Substitutions in a minibinder against a plastocyanin-like protein

A phenylalanine on a target helix, flanked by leucine, histidine and lysine, marks this site on a plastocyanin-like domain-containing protein from Ceratocystis. Nearby lie a pair of glutamates, a glycine-containing loop and an alanine-rich helix.

Target sequence: MRFAISVLLAATAIMASPGRLSDDLPVPVDGQPTTHTVWVGDRINPEEIRAAVGDKVEFRFHPGRQSVVQSKFDRPCAYKKGFTSSVVEDGRKVFVIEIKNEEPMWYYHGSRGLCHKKGIVGVINPPVAGTSDSNLFNYHKASLAKRTTHNCYEPSGGSLINI

The binder has 78 residues and meets the site with two helices.

Starting design: MKKKNKKKRRRRRLRRLLIRAARQLERTLKRDFKEFKKEYKENPKGYTPKMIRLFLRDMKRTIQVIIRIYEQVEALAA

Backbone model:
């Protein structure tokens, strides 16, 4: 569901206000990039982050066959374009992406059954709460309605790095 | 003097836009909660604890946005 332009303008004005809690608002660009760590295993933790342009997101993987795959909001559990780590089984590898804009990035765990059966999903920079039906509740609910989880076997949109 | 009147009209317009935005969010909040309650009553097995947690978190965050909007409305009423 779309909100009126007045709601979008109000969200922008709230972002400019001092003392506002940042969990529900986009993060303003600052002078020093931050690296956000996201752990991937039988859950994605944290499942939601806000990151500024220039920040990095570092996906770390628990033991086992792990993967992160970007999808469109309305097509969870299916790769369209964007980032994917591919299958990561080596606990010494991390997958790093750089934030190029503040658009939402919806993604899921690509391993068998983890998106469509378990709803293991995450988001970077979701819309402000209440202003869009594109939220993590709806993404998670939609993932559980899918019949398959599509994995990717070549990394894209970021870098697998040995640590 | 003319700058002062133009600024005052802009503040009044912004204030009205913020009130309309808050009321739209309140309607969305009420509708979404009513629909969730109905769907849960009809099919409780279709909702996991995680789904319930995520829904309630979204409702709470929406309330916080509404509160912040009304704080701005009060600041513009001066």
């Amino acid at each position: 569901m779309r909100f009126a332009i007045s709601v979008l303008l109000a969200a922008t004005a709230i972002m400019a206000s001092p003392g506002r809690l940042s969990d529900d608002l986009p993060v303003p660009v600052d002078g020093q990039p931050t690296t956000h760590t996201v752990w991937v295993g039988d859950r994605i933790n944290p499942e939601e982050i806000r990151a500024a342009v220039g920040d990095k997101v570092e996906f770390r993987f628990h033991p086992g066959r792990q993967s992160v795959v970007q999808s469109k909001f309305d097509r969870p559990c299916a790769y369209k374009k964007g980032f994917t780590s591919s299958v990561v089984e080596d606990g010494r590898k991390v997958f790093v992406i750089e934030i190029k804009n503040e658009e939402p990035m919806w993604y899921y765990h690509g391993s068998r059954g983890l998106c469509h059966k378990k709803g293991i999903v995450g988001v970077i920079n979701p819309p402000v709460a209440g202003t869009s039906d594109s939220n993590l509740f709806n993404y998670h609910k939609a993932s559980l309605a899918k019949r398959t989880t599509h994995n990717c076997y070549e990394p894209s949109g970021g870098s697998l790095i040995n640590i | 003097m003319k700058k002062k009147n133009k600024k005052k009209r802009r503040r009044r317009r912004l204030r009205r836009l913020l009130i309309r935005a808050a009321r739209q969010l309140e309607r969305t909040l009420k509708r979404d909660f009513k629909e969730f309650k109905k769907e849960y009553k009809e099919n409780p097995k279709g909702y996991t604890p995680k789904m319930i947690r995520l829904f309630l978190r979204d409702m709470k965050r929406t309330i916080q946005v509404i509160i912040r909007i009304y704080e701005q409305v009060e600041a513009l009423a001066a």

All structures and outcomes here come from computation, not measurement. Each design adds substitutions to the incumbent, the best binder so far, and is compared with it.

1. R31→V and I69→V shorten a helix 1 residue lying against target M1 and a helix 2 residue touching target A10 and I14. The predicted effect is neutral, and the incumbent stays. V31 has no lasting contact and V69 only grazes A10, suggesting that the original contacts contribute little.

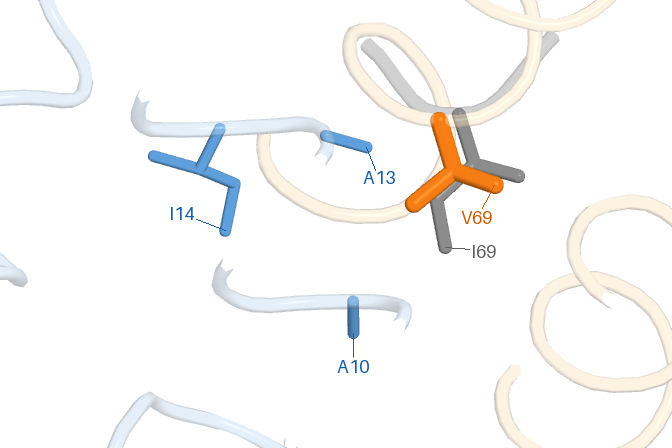
I69→V beside target A10, A13 and I14, with the old side chain gray, the new one orange and target residues blue. Throughout, dashed lines are the polar contacts of just the one model drawn; the text counts only contacts that most of the models share.

2. R31→L and F36→Y alter helix 1 where it meets target M1 and F137, respectively. The modelled interface deteriorates sharply, and the binder cannot be placed reliably. Since position 31 tolerates valine, the added hydroxyl beside F137 is the likelier cause, though leucine may contribute.

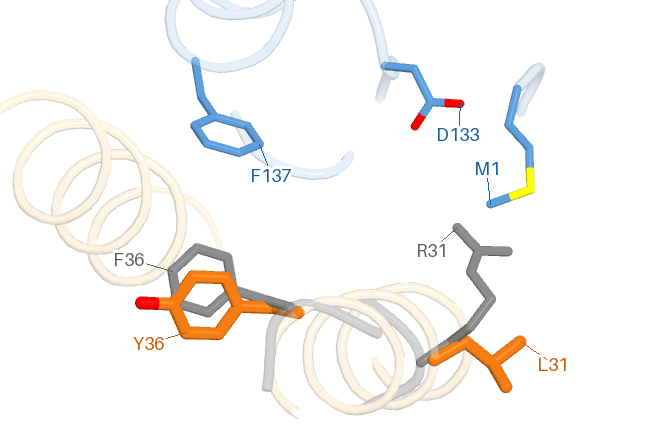
F36→Y and R31→L, overlaid on the earlier pose near target M1, D133 and F137.

3. Y47→A removes a ring in the binder's loop that brushes target F137 and K141, while Q64→Y enlarges a helix 2 residue just reaching target D24. The predicted effect is strongly negative. No dependable arrangement emerges, and the light original contacts do not explain the loss.

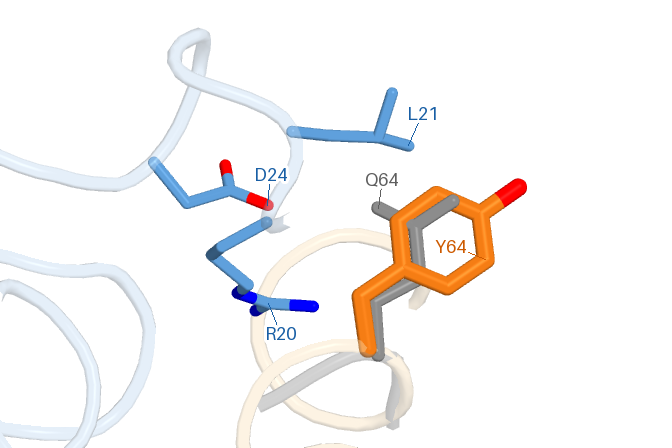
Q64→Y, overlaid on the earlier pose near target R20, L21 and D24.

4. On helix 2, L54→G removes a side chain nestled among target L136, F137 and H140, and T62→V replaces one hydrogen-bonded to the target's G130 backbone. The modelled interaction gets much weaker, leaving the binder's position uncertain. Either could be responsible: glycine gives up packing and helix stability, and valine lacks threonine's hydroxyl.

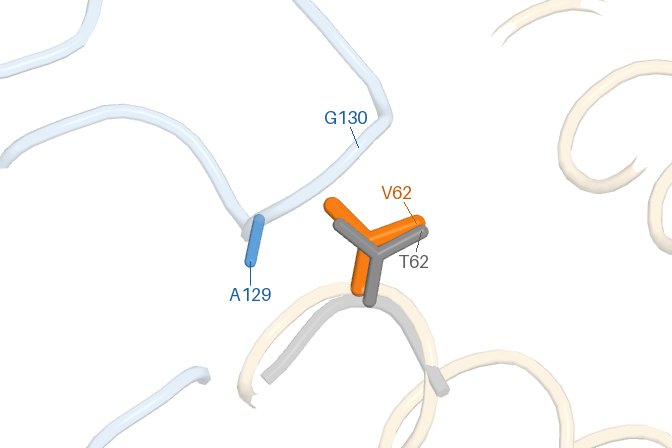
T62→V, overlaid on the earlier pose near target A129 and G130.

5. M51→S shrinks a helix 2 residue resting on target H140 and K141, and V65→F enlarges another against target I14. The modelled interface deteriorates greatly. New contacts cannot be assigned, but serine may be too short to replace methionine, or phenylalanine too bulky for its space.

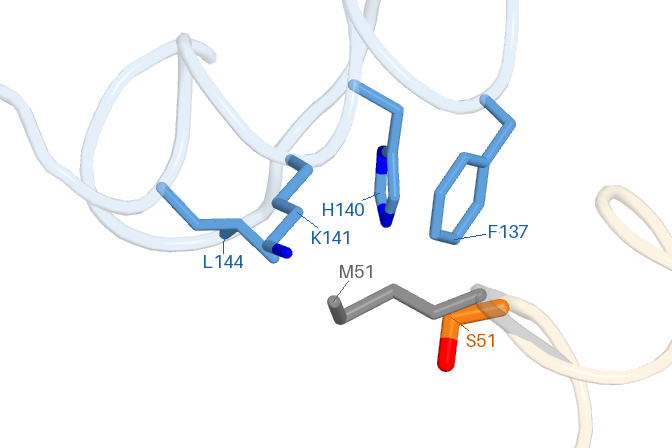
M51→S, overlaid on the earlier pose near target F137, H140, K141 and L144.

6. D32→N neutralizes a helix 1 aspartate close to target D133, and L76→F changes a helix 2 residue with no regular target contact. The modelled interface improves, and this design becomes the incumbent. N32 lightly touches D133, F76 remains off the interface, and binder D58 now rests against target N135. Relief of repulsion between negative charges is a plausible reason, although the substitutions are not tested separately.

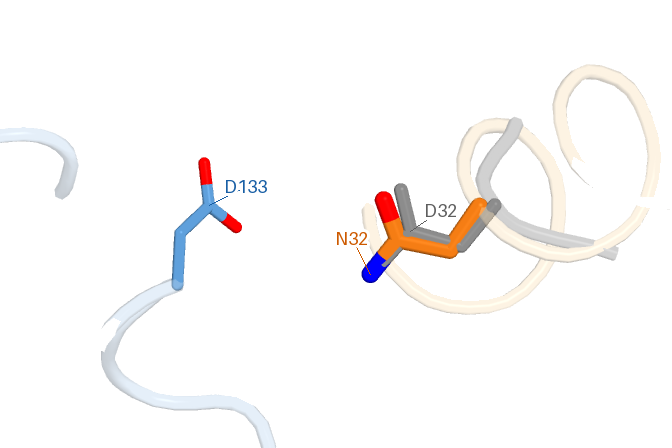
D32→N beside target D133.

7. M51→E puts a charge where methionine lies against target H140, K141 and L144, while V65→N replaces a valine now touching target V128. The predicted effect is strongly negative. The binder adopts a different pose, with E51 hydrogen-bonded to target H150 and N65 skimming target E154. Losing nonpolar packing may undermine the original placement.

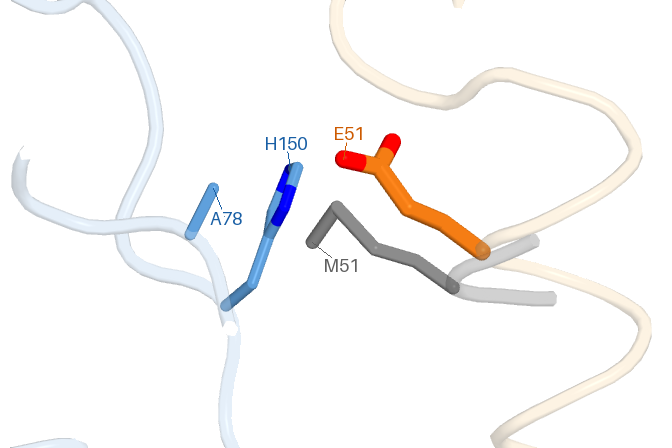
M51→E near target A78 and H150, with the old binder overlaid on the new pose.

8. M51→E, again replacing the contact with target H140, K141 and L144, comes with D58→L, on helix 2 against target N135. A far weaker modelled interaction results, with no trustworthy placement. Glutamate at position 51, shared with design 7, is the natural suspect.

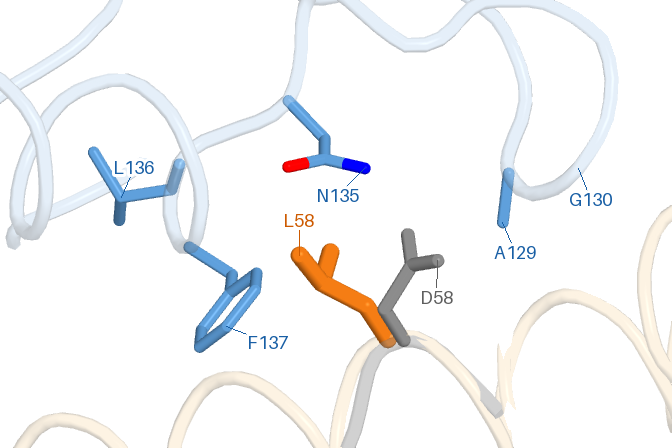
D58→L, overlaid on the earlier pose near target A129, G130, N135, L136 and F137.

9. M51→D offers a shorter acid to the same target patch, and R57→N replaces a helix 2 arginine salt-bridged to target E47 and E48. The modelled interface deteriorates. D51 hydrogen-bonds to target H140, but N57 finds no stable partner. The binder shifts, separating its L25 from target T131 and its E39 from target K141. One hydrogen bond probably cannot repay the lost packing and charge pairing.

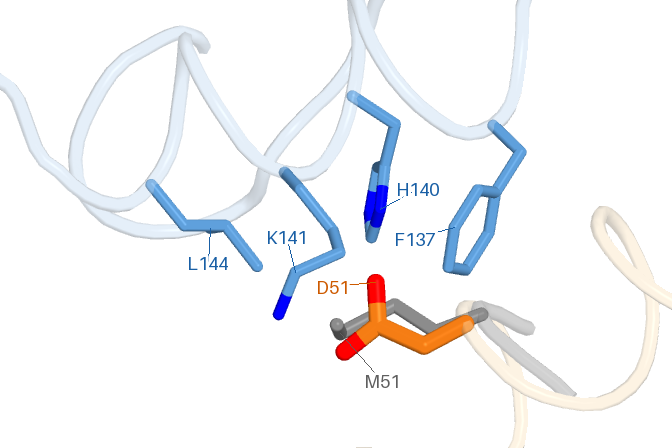
M51→D beside target F137, H140, K141 and L144.

10. L54→E brings a charge to the contact with target L136, F137 and H140, while R61→H replaces a helix 2 arginine that pairs with target D24 and E48. The predicted effect is large and negative, and the pose is unresolved. Burying a carboxylate is probably costly, and the shorter, mostly neutral histidine is a poor stand-in for arginine.

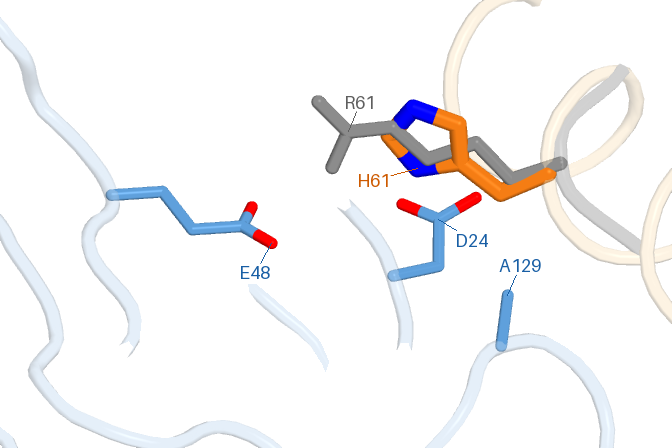
R61→H, overlaid on the earlier pose near target D24, E48 and A129.

11. E39→D shortens the helix 1 salt-bridge partner of target K141, and F55→T removes a helix 2 ring lying against target F137. The modelled interaction weakens greatly, with no clear docking position. Aspartate may fall short of the lysine, and threonine likely covers much less of F137.

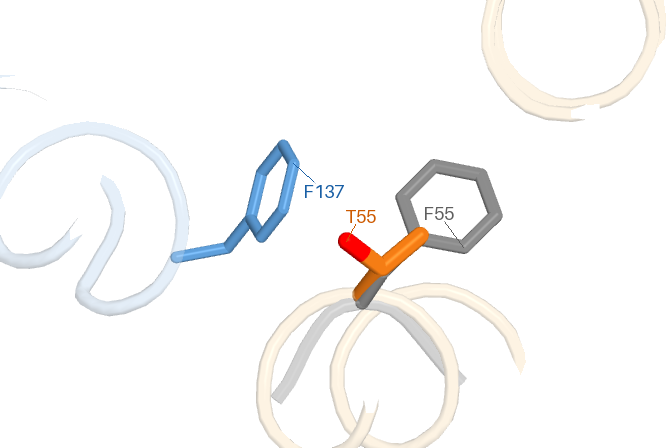
F55→T, overlaid on the earlier pose near target F137.

12. L29→F changes a helix 1 residue without a consistent target contact, and V65→N replaces the valine against target V128. The modelled interaction gets stronger, making this the incumbent. In a shifted pose, N65 touches target I14 and hydrogen-bonds to the target's A129 backbone. Binder T28 gains contact with target G130, while binder L25 leaves target T131. The new hydrogen bond may help, though F29, still off the interface, could act indirectly. Design 7's loss now points more toward M51→E.

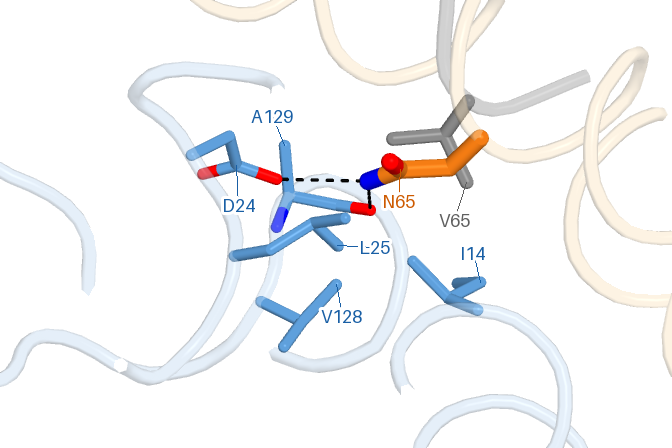
V65→N beside target I14, D24, L25, V128 and A129.

13. M51→E replaces a methionine now resting on target K141 and L144, and Q72→L changes a helix 2 contact with target A13. The modelled interface deteriorates severely. E51 moves against target H150, L72 lacks a steady partner, and binder T28 and E39 lose target G130 and K141. Again, glutamate appears unable to hold methionine's place.

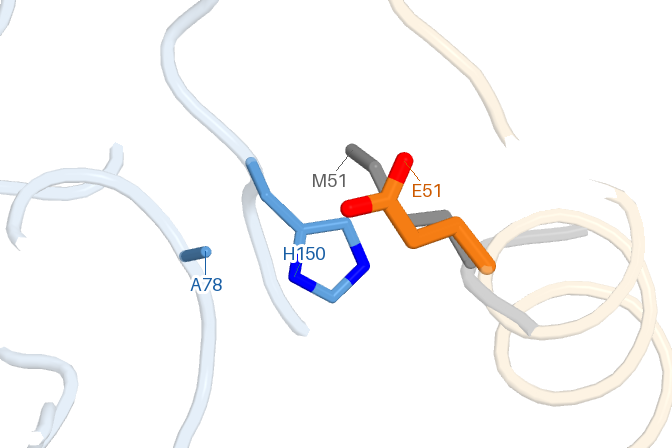
M51→E near target A78 and H150, with the old binder overlaid on the new pose.

14. T28→I alters the helix 1 contact with target G130, alongside M51→E at target K141 and L144. The predicted effect is heavily negative, and no convincing complex forms. Isoleucine's share is unknown, but M51→E has now fared poorly with several different companions, suggesting that this patch prefers a nonpolar chain despite its lysine.

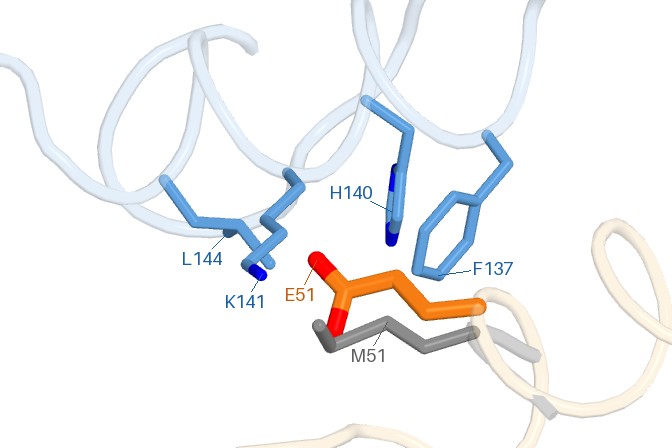
M51→E, overlaid on the earlier pose near target F137, H140, K141 and L144.

15. R61→L replaces the arginine paired with target E48, and T62→G the threonine hydrogen-bonded to the target's G130 backbone. The modelled interaction gets weaker. L61 settles against target A129, which G62 hardly reaches. The shifted binder gains hydrogen bonds to target G119 and S22, but its R57 loses the salt bridge to target E47. The gains apparently fall short of the polar contacts surrendered.

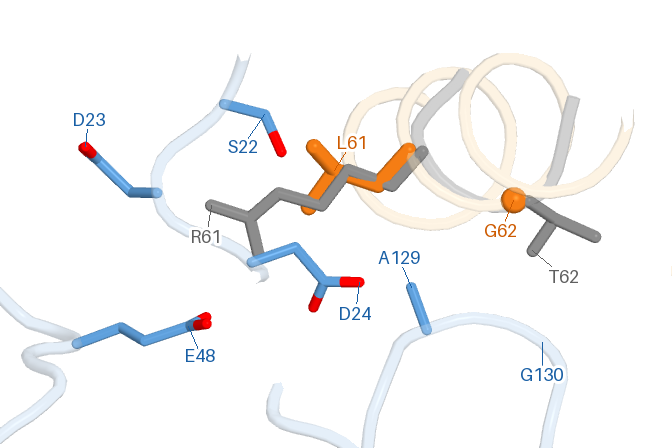
R61→L and T62→G near target S22, D24, E48, A129 and G130.

16. L54→P changes the leucine among target L136, F137 and H140, while R61→L again replaces a partner of target E48. The modelled interface deteriorates drastically, leaving no reliable contacts to inspect. Proline probably distorts helix 2 and, like glycine and glutamate here, forfeits leucine's packing.

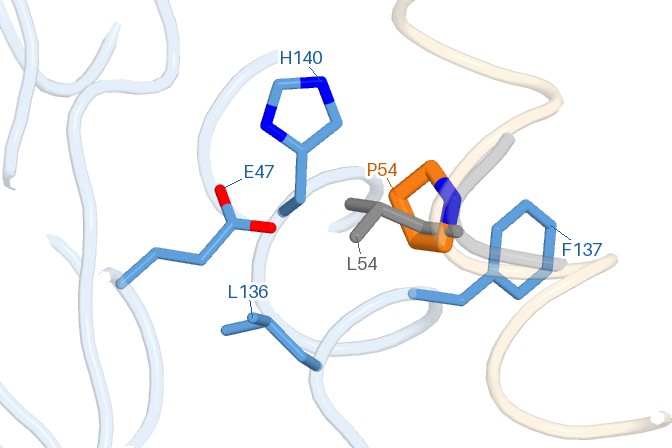
L54→P, overlaid on the earlier pose near target E47, L136, F137 and H140.

17. A21→Q enlarges a helix 1 residue against target S6 and A10, and D58→L replaces the aspartate on target N135. The modelled interaction is essentially unchanged, so neither is kept. Q21 has no settled contact, while L58 touches target A129 and N135. As the pose shifts, the hydrogen bond to target G130 passes from binder T62 to T28, among other exchanges that seem to cancel. Tolerance of L58 here further implicates M51→E in design 8.

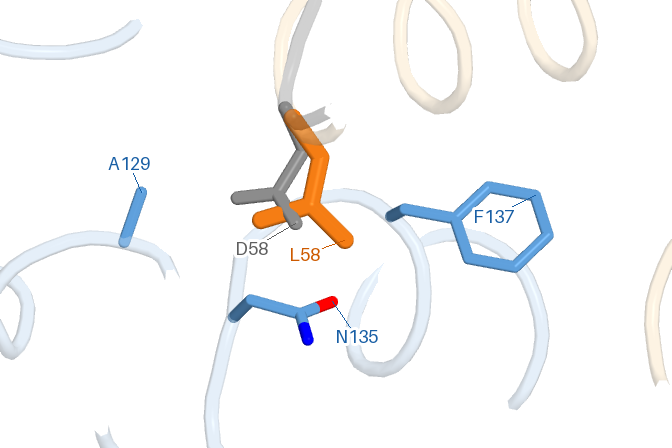
D58→L near target A129, N135 and F137, with the old binder overlaid on the new pose.

18. I69→V trims the contact with target A10 and I14, and E74→K reverses a helix 2 charge that has no steady target partner. The predicted effect is neutral, and the incumbent remains. With a shift in pose, V69 meets target L9, while K74 stays unengaged. As in design 1, position 69 seems to accept a smaller nonpolar residue.

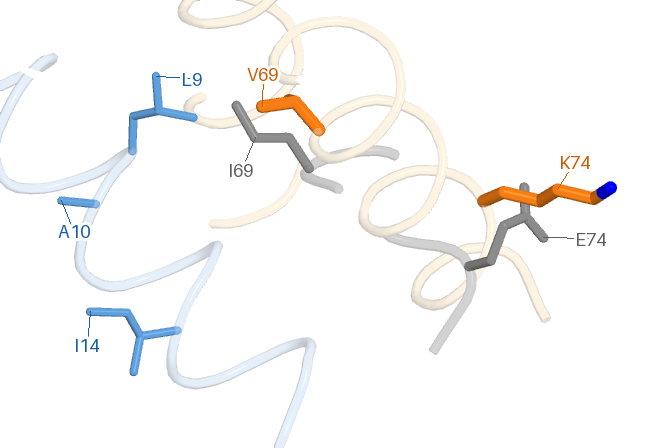
I69→V and E74→K, shown with target L9, A10 and I14.

The best overall is design 12, carrying L29→F, D32→N, V65→N and L76→F. Its modelled interface is greatly improved over the start and is predicted with confidence.

Final design: MKKKNKKKRRRRRLRRLLIRAARQLERTFKRNFKEFKKEYKENPKGYTPKMIRLFLRDMKRTIQNIIRIYEQVEAFAA

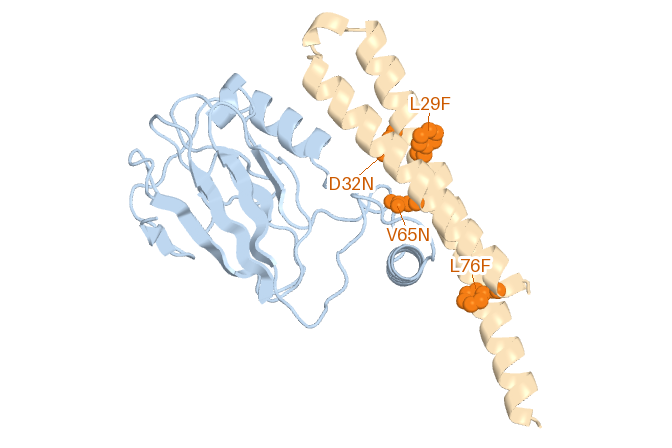
The final complex, with the target pale blue, the binder pale orange and side chains that differ from the start as orange spheres.

The predictions favor a binder that surrounds target F137 and its helix with nonpolar and aromatic side chains: leucine at 54, methionine at 51, and rings at 36, 47 and 55. They also favor complementary charges, with binder K50, R53, R57 and R61 facing target E47 and E48, binder E39 facing target K141, and a neutral residue at 32 near target D133. Small polar side chains at 62 and 65 hydrogen-bond to the target backbone at G130 and A129, while either isoleucine or valine at 69 suits the target's alanine-rich helix.

Because the substitutions come in pairs, individual preferences remain inferences. The most consistent predictions are against an acid at binder position 51 and against giving up L54 for glycine, glutamate or proline. Designs that remove the arginines at 57 or 61, or the threonine at 62, are also predicted to bind more weakly.